# Designing a minibinder against a bacterial HPr domain-containing protein

The site on this bacterial HPr domain-containing protein posed a problem of mixed chemistry. Exposed isoleucine, leucine and methionine side chains lay among acidic and basic groups, so a binder had to cover a greasy patch while accommodating charges of both signs around it.

Target sequence, possibly one domain of the protein: MEIRQREMVIANRFGLHGRTSAILVETARKFEAEIKLVKDDMEADCKSILDVMSMACTKGTPVSIKASGPDAEEALAALAGLIAEGFGEQ

Starting binder, a helical design of 89 residues: SDPTAGLSRRERRRFYRRQARDDRALHALLKAWRRQNDGSADSDAELEEVAALMRAEGMSESTVRRLRRLWEVVRGRMSFVGLVDLYLN

This is the structural model for those sequences.
């Protein structure tokens, strides 16, 4: 089993809302890997905008990204990069 | 927790295609709905109206449940119209 995981903190001012959740989801959909956003003991499917928004992540929220599948490393890197950049928001 | 557990690769791809299609349809539906709805005192009724429209458009019950779940998470902090605005922006 090849589960790749990376811990991060939500950095942008408004966290995950409609537009930023859409950016995350659109990026996740480019990969075959299963990708989960983890907050506390809850998991969201990064390929579902409604799941991602339901996590209610705000600035400073600790999260992790779990990816498994043939392109899991690339998926993890792409999503971690988006989160680190704050989705291009201040 | 994982709705794709036990699915073949082909079945999993079909699941995600359907999920993405429903998400696009919901975006269009909520955009149209919001143009004709400025909010009411009964956000739960507004959710149920939208859920009925989602079913009429052929969206899966999984997508309807996910919208209900999102509403449950945010209902203490905003109206349903507020959620729709957050979703669209």
């Amino acid at each position: 089993m090849e589960i790749r995981q990376r811990e991060m903190v939500i950095a942008n001012r408004f966290g995950l809302h409609g537009r930023t959740s859409a950016i995350l989801v659109e990026t996740a959909r480019k990969f075959e890997a299963e990708i989960k956003l983890v907050k506390d003991d809850m998991e969201a499917d990064c390929k579902s905008i409604l799941d991602v928004m339901s996590m209610a992540c705000t600035k400073g929220t600790p999260v992790s990204i779990k990816a498994s599948g043939p392109d899991a490393e690339e998926a993890l890197a792409a999503l971690a990069g988006l989160i680190a950049e704050g989705f291009g928001e201040q | 927790s994982d709705p794709t557990a036990g699915l073949s690769r082909r079945e999993r791809r079909r699941f995600y295609r359907r999920q993405a299609r429903d998400d696009r349809a919901l975006h269009a539906l909520l955009k149209a709905w919001r143009r004709q709805n400025d909010g009411s005192a009964d956000s739960d009724a507004e959710l149920e109206e939208v859920a009925a429209l989602m079913r009429a458009e052929g969206m899966s019950e999984s997508t309807v449940r996910r919208l209900r779940r999102l509403w449950e998470v945010v209902r203490g902090r905003m109206s349903f119209v507020g959620l729709v605005d957050l979703y669209l922006n």

All structures and effects on binding were computed, and none was measured. In each round, a script applied substitutions to the current lead, the best design up to that point. Target residues are labelled as such, and all others belong to the binder.

## 1. p.Ser1Asn and p.Arg66Val

Compared with the starting design, p.Ser1Asn with p.Arg66Val was predicted to reduce affinity sharply. Arg66, on helix 3, had rested against target Leu50 and formed a salt bridge with target Asp51, whereas the terminal Ser1 had no stable contact. Losing the arginine was the likelier cause, but the variant could not be placed reliably on the target, and neither change was isolated here. The starting design remained the lead.

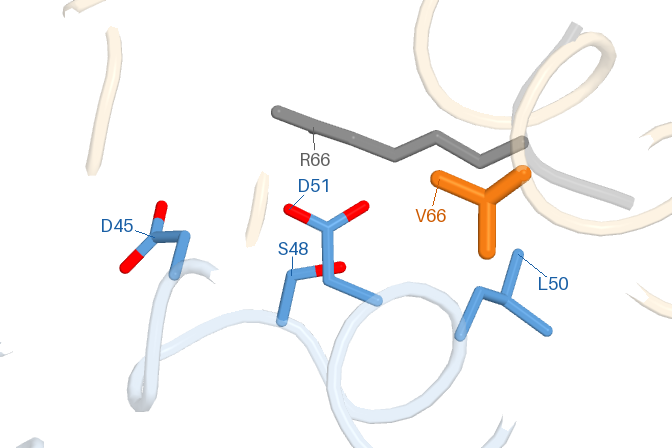
The p.Arg66Val variant is overlaid on the earlier pose near target Leu50 and Asp51, with the old side chain gray, the new one orange and target residues blue. Here and below, any dashes link polar atoms that lie close in one sampled model; the text counts only contacts that most of the models share.

## 2. p.Glu57Gln

The predicted verdict on p.Glu57Gln was an improved binder. Neither side chain made a lasting contact with the target from this helix 2 position, so the contacts did not explain the gain. Removing a negative charge may have acted indirectly, through the fold or longer-range electrostatics. Gln57 was carried forward.

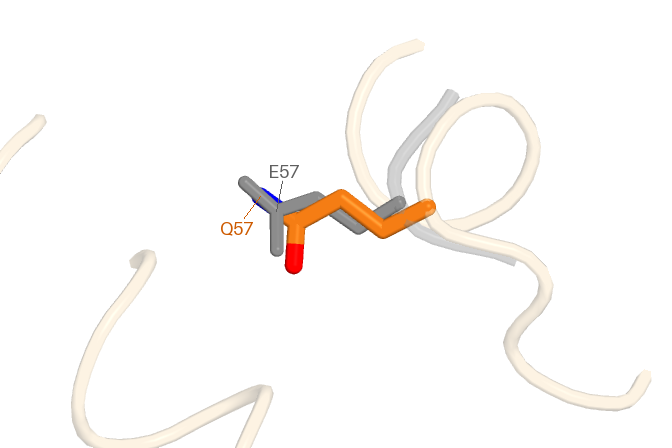
The p.Glu57Gln substitution is shown with no target residue near enough to draw.

## 3. p.Val74Tyr and p.Leu86His

With p.Val74Tyr and p.Leu86His, modelled binding came out stronger than for the current lead. On helix 3, Val74 had made no regular contact, but the longer tyrosine reached target Ala56. On helix 4, His86 kept leucine's packing against target His17 and Met53 and its main-chain hydrogen bond with target Gly18.

Helix 1 also adjusted. Tyr16 gained a hydrogen bond to target Asp45, and Arg12 gained one to the backbone of target Glu32 while nearing the like-charged target Lys47. Ala20 left target Arg29, and near the N-terminus Thr4 lost its hydrogen bond to target Glu34. The added tyrosine packing plausibly helped, although neither substitution could be credited alone. Both entered the lead.

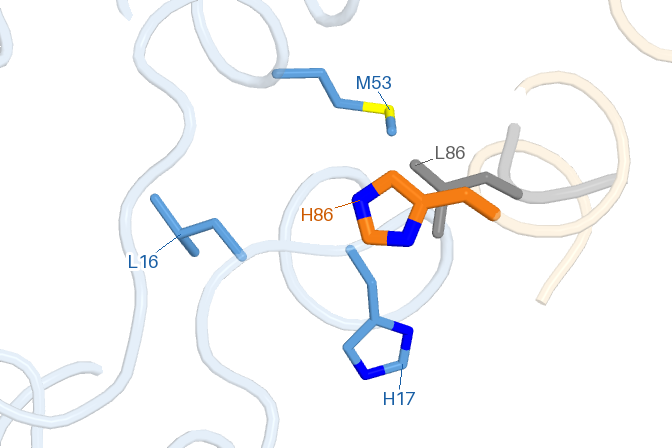
The p.Leu86His substitution is shown beside target Leu16, His17 and Met53.

## 4. p.Arg13Gly and p.Tyr87Val

Applied to the current lead, p.Arg13Gly and p.Tyr87Val were predicted to disfavor binding. Glycine removed a salt bridge from helix 1 to target Glu32. On helix 4, Tyr87 had spanned target Ile49, Leu50 and Met53, of which valine reached only the methionine. Either loss could have outweighed the new contacts from Ala20 to target Arg29 and from Asp23 to the backbone of target Ile49. The pair was dropped.

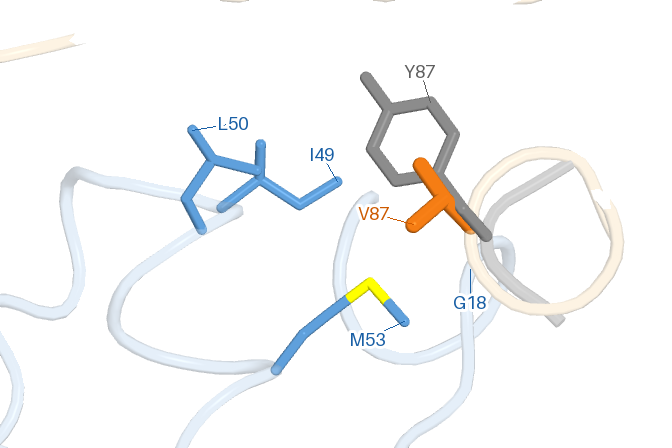
The p.Tyr87Val substitution is shown with target Gly18, Ile49, Leu50 and Met53.

## 5. p.Leu47Phe and p.Tyr74His

Together, p.Leu47Phe and p.Tyr74His were predicted to reduce affinity greatly relative to the current lead. His74 only grazed target Met53 and Ala56, where tyrosine had packed against the alanine, and Arg69 lost its salt bridge to target Asp51. The smaller ring probably covered this surface less well. Position 47, on helix 2, stayed off the target, but phenylalanine might have disturbed the binder's own packing. Neither change was kept.

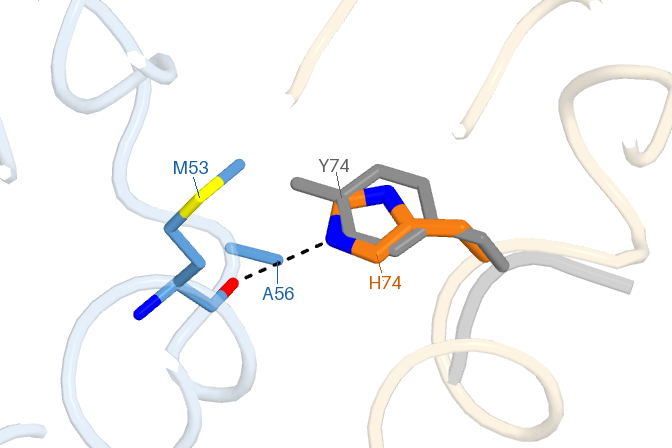
The p.Tyr74His substitution is shown with target Met53 and Ala56.

## 6. p.Asp23His and p.Asn89Arg

For p.Asp23His with p.Asn89Arg, the computed verdict was a severely impaired binder. His23, on helix 1, still lay against target Ile49 but lacked aspartate's salt bridge to target Arg29. At the C-terminus, Arg89 traded a backbone hydrogen bond to target His17 for one with target Arg19, and packed against target Phe14 and His17.

Gln19 also lost its hydrogen bond to the backbone of target Lys47, and Tyr87 left target Ile49. The broken charge pair was a reasonable suspect, though it was not isolated. The lead was unchanged.

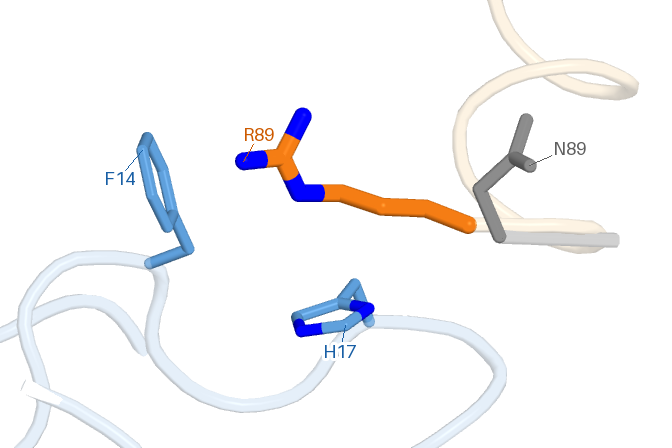
The p.Asn89Arg substitution is shown with target Phe14 and His17.

## 7. p.Tyr16Arg

With p.Tyr16Arg, predicted binding came out about equal to that of the current lead. This helix 1 tyrosine had lain across target Asp45 and Lys47, hydrogen bonding to the former. Arginine formed salt bridges with target Glu34 and Asp45 but pressed its positive charge toward target Lys47, while Gln19 switched its hydrogen bond from that lysine's backbone to target Asp45. Attraction and repulsion may have roughly cancelled. Tyr16 was retained.

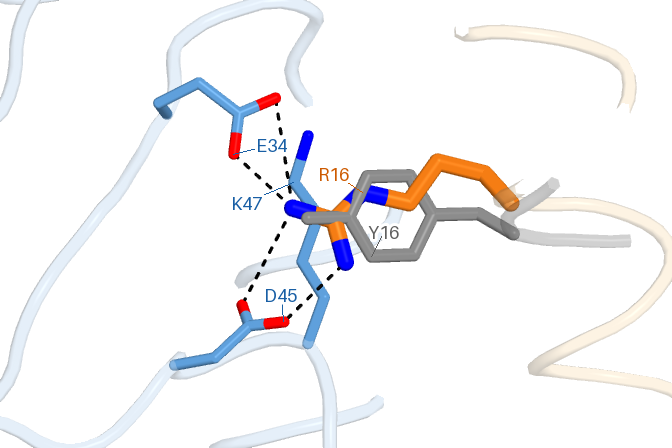
The p.Tyr16Arg substitution is shown with target Glu34, Asp45 and Lys47.

## 8. p.Arg12Gln

In the current lead, p.Arg12Gln was predicted to be binding-neutral. Arg12 had donated a hydrogen bond to the backbone of target Glu32 while sitting near the positive target Lys47. Glutamine merely brushed target Glu34, and Tyr16 lost its hydrogen bond to target Asp45. Relief of repulsion perhaps offset the lost bonds, or they were worth little. Arg12 stayed.

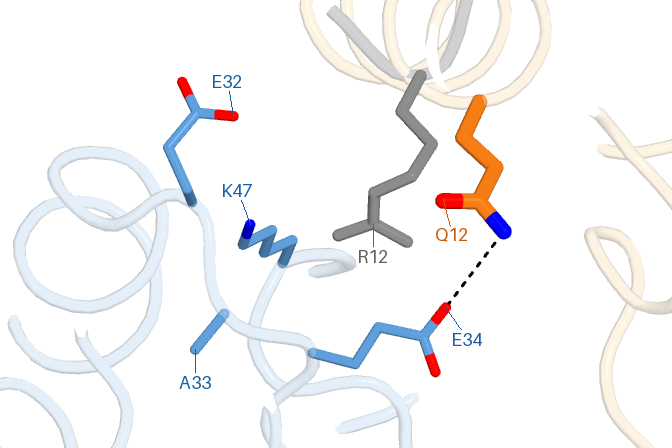
The p.Arg12Gln substitution is shown with target Glu32, Ala33, Glu34 and Lys47.

## 9. p.Arg66Leu and p.Leu67Tyr

Compared with the current lead, p.Arg66Leu with p.Leu67Tyr was expected to reduce affinity. Both helix 3 positions still touched target Leu50, but leucine could not replace the salt bridge to target Asp51. Tyr74 gained a hydrogen bond to the backbone of target Met53, and Gln19 lost its bond to target Lys47. Packing alone appeared insufficient at position 66, although the bulkier Tyr67 may have contributed. The pair was discarded.

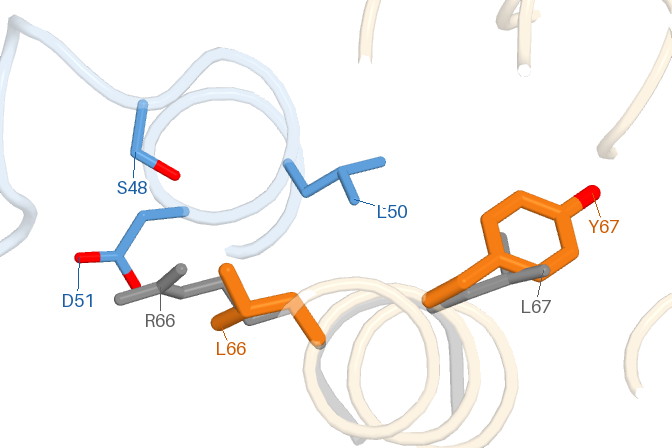
The p.Arg66Leu and p.Leu67Tyr substitutions are shown with target Ser48, Leu50 and Asp51.

## 10. p.Arg66Val

On its own, p.Arg66Val gave a binder predicted to be badly impaired. Valine kept contact with target Leu50 but gave up the salt bridge to target Asp51, and the hydrogen bonds of Tyr74 and Gln19 changed as in round 9. This isolated position 66 and suggested that its charge mattered. Valine's branching near the backbone suits helices poorly and may have added to the cost. Arg66 was retained.

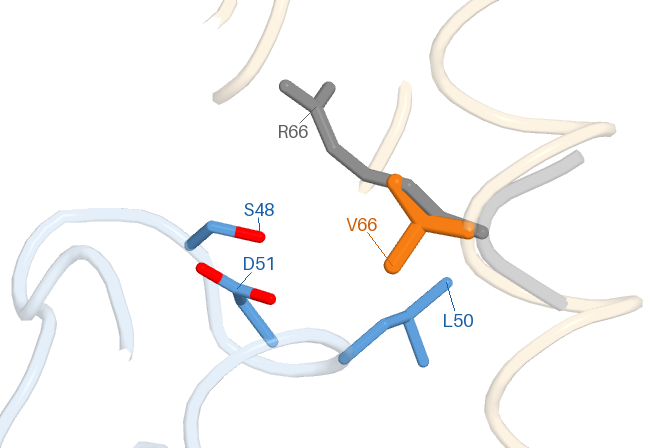
The p.Arg66Val substitution is shown with target Ser48, Leu50 and Asp51.

## 11. p.Arg66Glu and p.Arg69Leu

With p.Arg66Glu and p.Arg69Leu, computed binding came out far weaker than for the current lead. Both helix 3 arginines had paired with target Asp51, and neither replacement held any steady contact. The binder shifted on the target, losing the hydrogen bonds from Arg12 to target Glu32 and from Tyr16 to target Asp45. Exchanging two positive charges for a negative one probably turned attraction into repulsion. The lead stood.

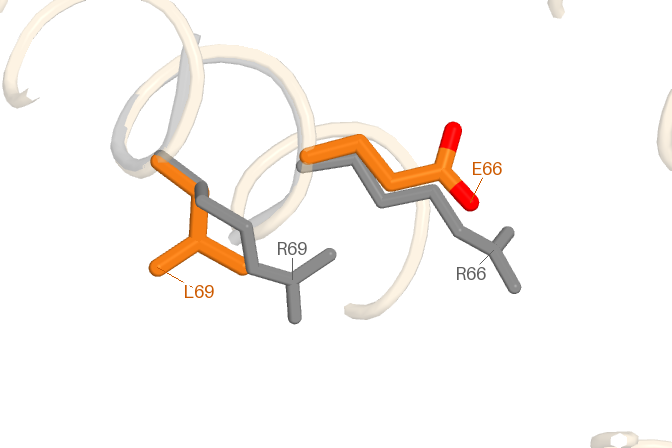
The p.Arg66Glu and p.Arg69Leu substitutions are shown with the old binder overlaid on the new pose and no target residue close enough to draw.

## 12. p.Asp23Tyr and p.Arg66Leu

Applied to the current lead, p.Asp23Tyr and p.Arg66Leu strongly disfavored predicted binding. Tyr23 hydrogen bonded to target Ser48 and spread over target Ser48, Ile49 and Leu50, while Leu66 stayed against target Leu50. However, the salt bridges to target Arg29 and Asp51 both disappeared. The wider packing apparently could not compensate, even with new hydrogen bonds from Gln19 and the Tyr16 backbone to target Arg29. Both substitutions were dropped.

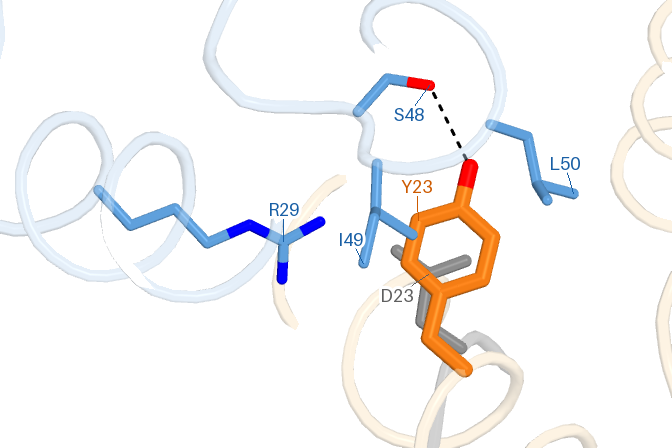
The p.Asp23Tyr substitution is shown with target Arg29, Ser48, Ile49 and Leu50.

## 13. p.Ala51Leu and p.His86Ser

Relative to the current lead, p.Ala51Leu with p.His86Ser was predicted to lower affinity. Serine preserved the main-chain hydrogen bond with target Gly18 but lost histidine's packing against target His17 and Met53. Contacts along helix 1 also rearranged, with Arg12 moving from target Glu32 to target Glu34.

Since both leucine and histidine had supplied the packing, position 86 seemed to need bulk. Position 51, on helix 2, had no lasting target contact before or after, though an indirect effect remained possible. Neither change was adopted.

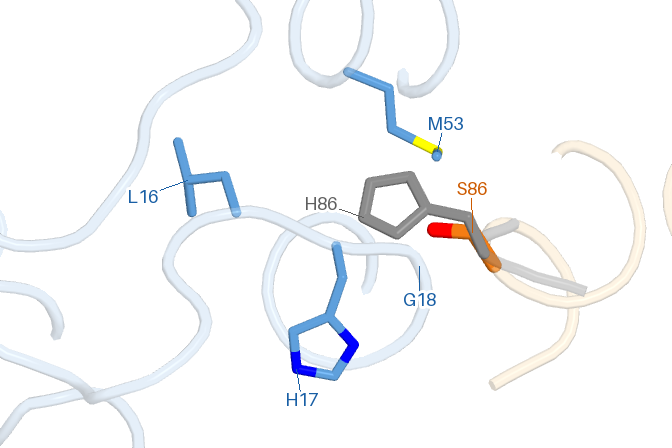
The p.His86Ser substitution is shown with target Leu16, His17, Gly18 and Met53.

## 14. p.Arg66Met and p.Tyr87Leu

The modelled verdict on p.Arg66Met with p.Tyr87Leu was an impaired binder. Methionine mimicked arginine's aliphatic stem against target Leu50 but offered target Asp51 no charge. Leu87, like valine earlier, touched target Met53 without reaching target Ile49 or Leu50. The penalty could not be divided between them, but it was smaller than for p.Arg66Val alone, hinting that position 66 tolerated a long, flexible chain better than valine. The lead was kept.

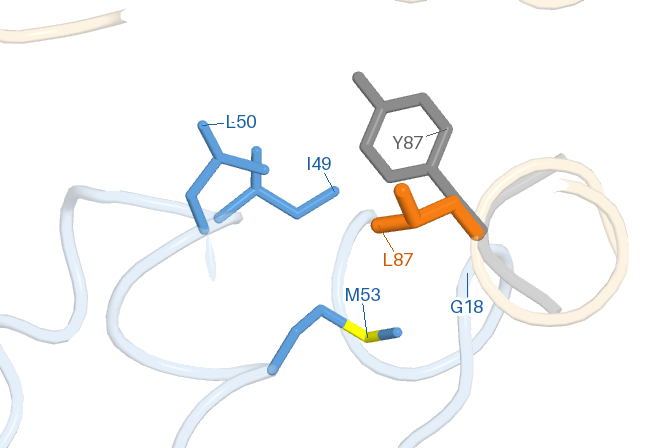
The p.Tyr87Leu substitution is shown with target Gly18, Ile49, Leu50 and Met53.

## 15. p.Asp23Gly

With p.Asp23Gly, predicted binding came out much weaker than for the current lead. Glycine lost both the salt bridge to target Arg29 and the packing against target Ile49, and it may also have loosened helix 1. Histidine and tyrosine had kept that packing in variants that also fared very poorly, albeit with a second substitution each. The missing carboxylate was the simplest shared explanation. Asp23 stayed.

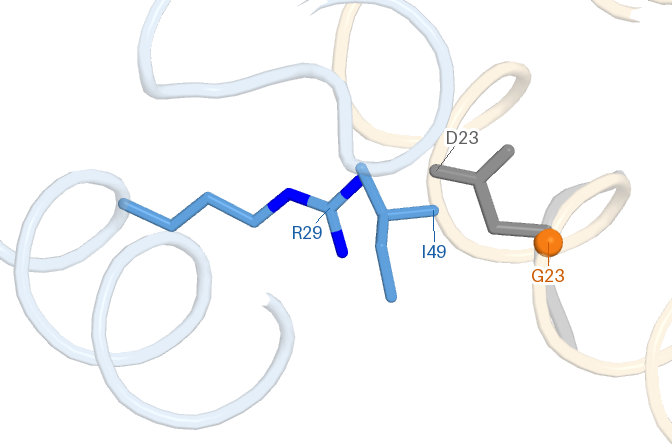
The p.Asp23Gly substitution is shown with target Arg29 and Ile49.

## 16. p.Asp2Asn

Applied to the current lead, p.Asp2Asn was computed to be binding-neutral. Asp2, in the N-terminal loop, had sat near the similarly negative target Glu34, which asparagine only skimmed. Arg12 and Tyr16 lost their respective hydrogen bonds to target Glu32 and Asp45. The repulsion may have been mild in a mobile loop, or its relief was offset by those losses. The substitution was not carried forward.

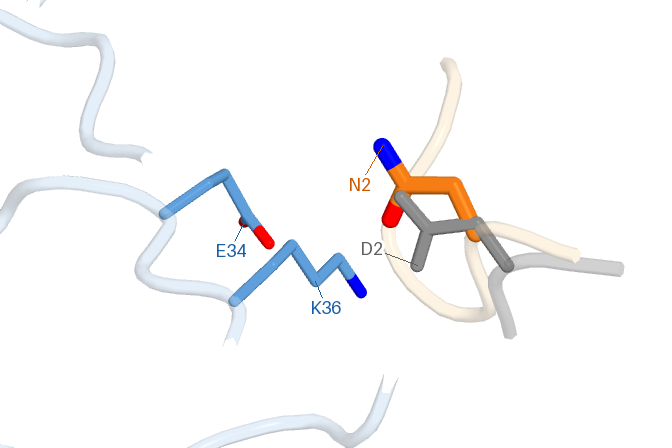
The p.Asp2Asn substitution is shown with target Glu34 and Lys36.

## 17. p.Arg9Tyr

Compared with the current lead, p.Arg9Tyr was predicted to preserve affinity. A salt bridge from helix 1 to target Glu32 gave way to a glancing contact, while Arg12 paired with target Glu34 and Gln19 hydrogen bonded to target Asp45. With Arg13 also serving target Glu32, this charged region seemed to have partners to spare. Arg9 was retained.

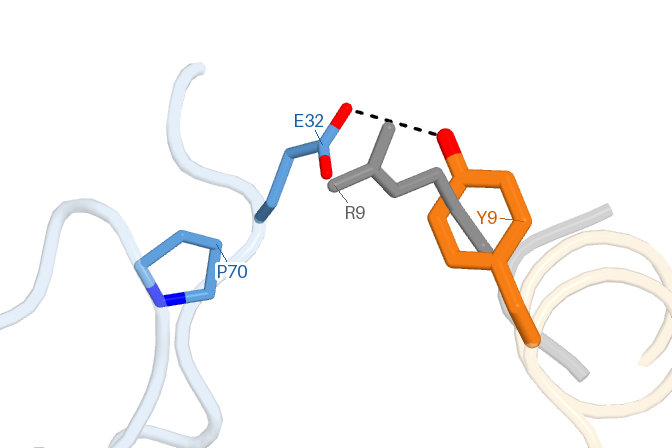
The p.Arg9Tyr substitution is shown with target Glu32 and Pro70.

## The resulting design

The best design was the lead from round 3, carrying p.Glu57Gln, p.Val74Tyr and p.Leu86His. It was predicted to bind far better than the starting design, and its interface was modelled with confidence.

Final sequence: SDPTAGLSRRERRRFYRRQARDDRALHALLKAWRRQNDGSADSDAELEEVAALMRAQGMSESTVRRLRRLWEVYRGRMSFVGLVDHYLN

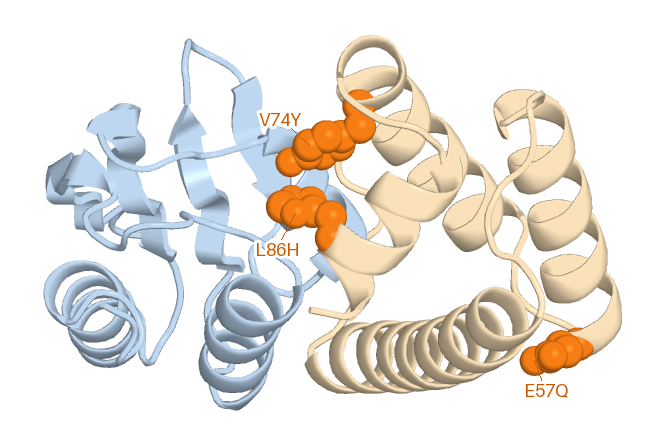
The whole final complex is shown with the target pale blue, the binder pale orange and the side chains that differ from the start as orange spheres.

## What this target wants from a binder

The predictions favored covering the hydrophobic patch at target Ile49, Leu50 and Met53 while pairing the charges beside it. The clearest preferences were for arginine at position 66, facing target Asp51 alongside Arg69, and aspartate at position 23, facing target Arg29. Every variant that replaced either residue fared worse, even when packing survived.

Leu26, Leu67 and Leu70 supplied nonpolar cover, and Tyr87 spanned the patch. Paired substitutions, which gave less certain evidence, pointed to large aromatic side chains at positions 87 and 74, and to enough bulk at position 86 to reach target His17 and Met53. Glutamine was favored over glutamate at position 57 for reasons the contacts did not reveal. Positions 2, 9, 12 and 16 each tolerated the one alternative tried, so not every salt bridge carried equal weight.

The predictions argued against neutralizing or reversing the charges at positions 23 and 66, trading them for extra packing, or shrinking the side chains at positions 74, 86 and 87.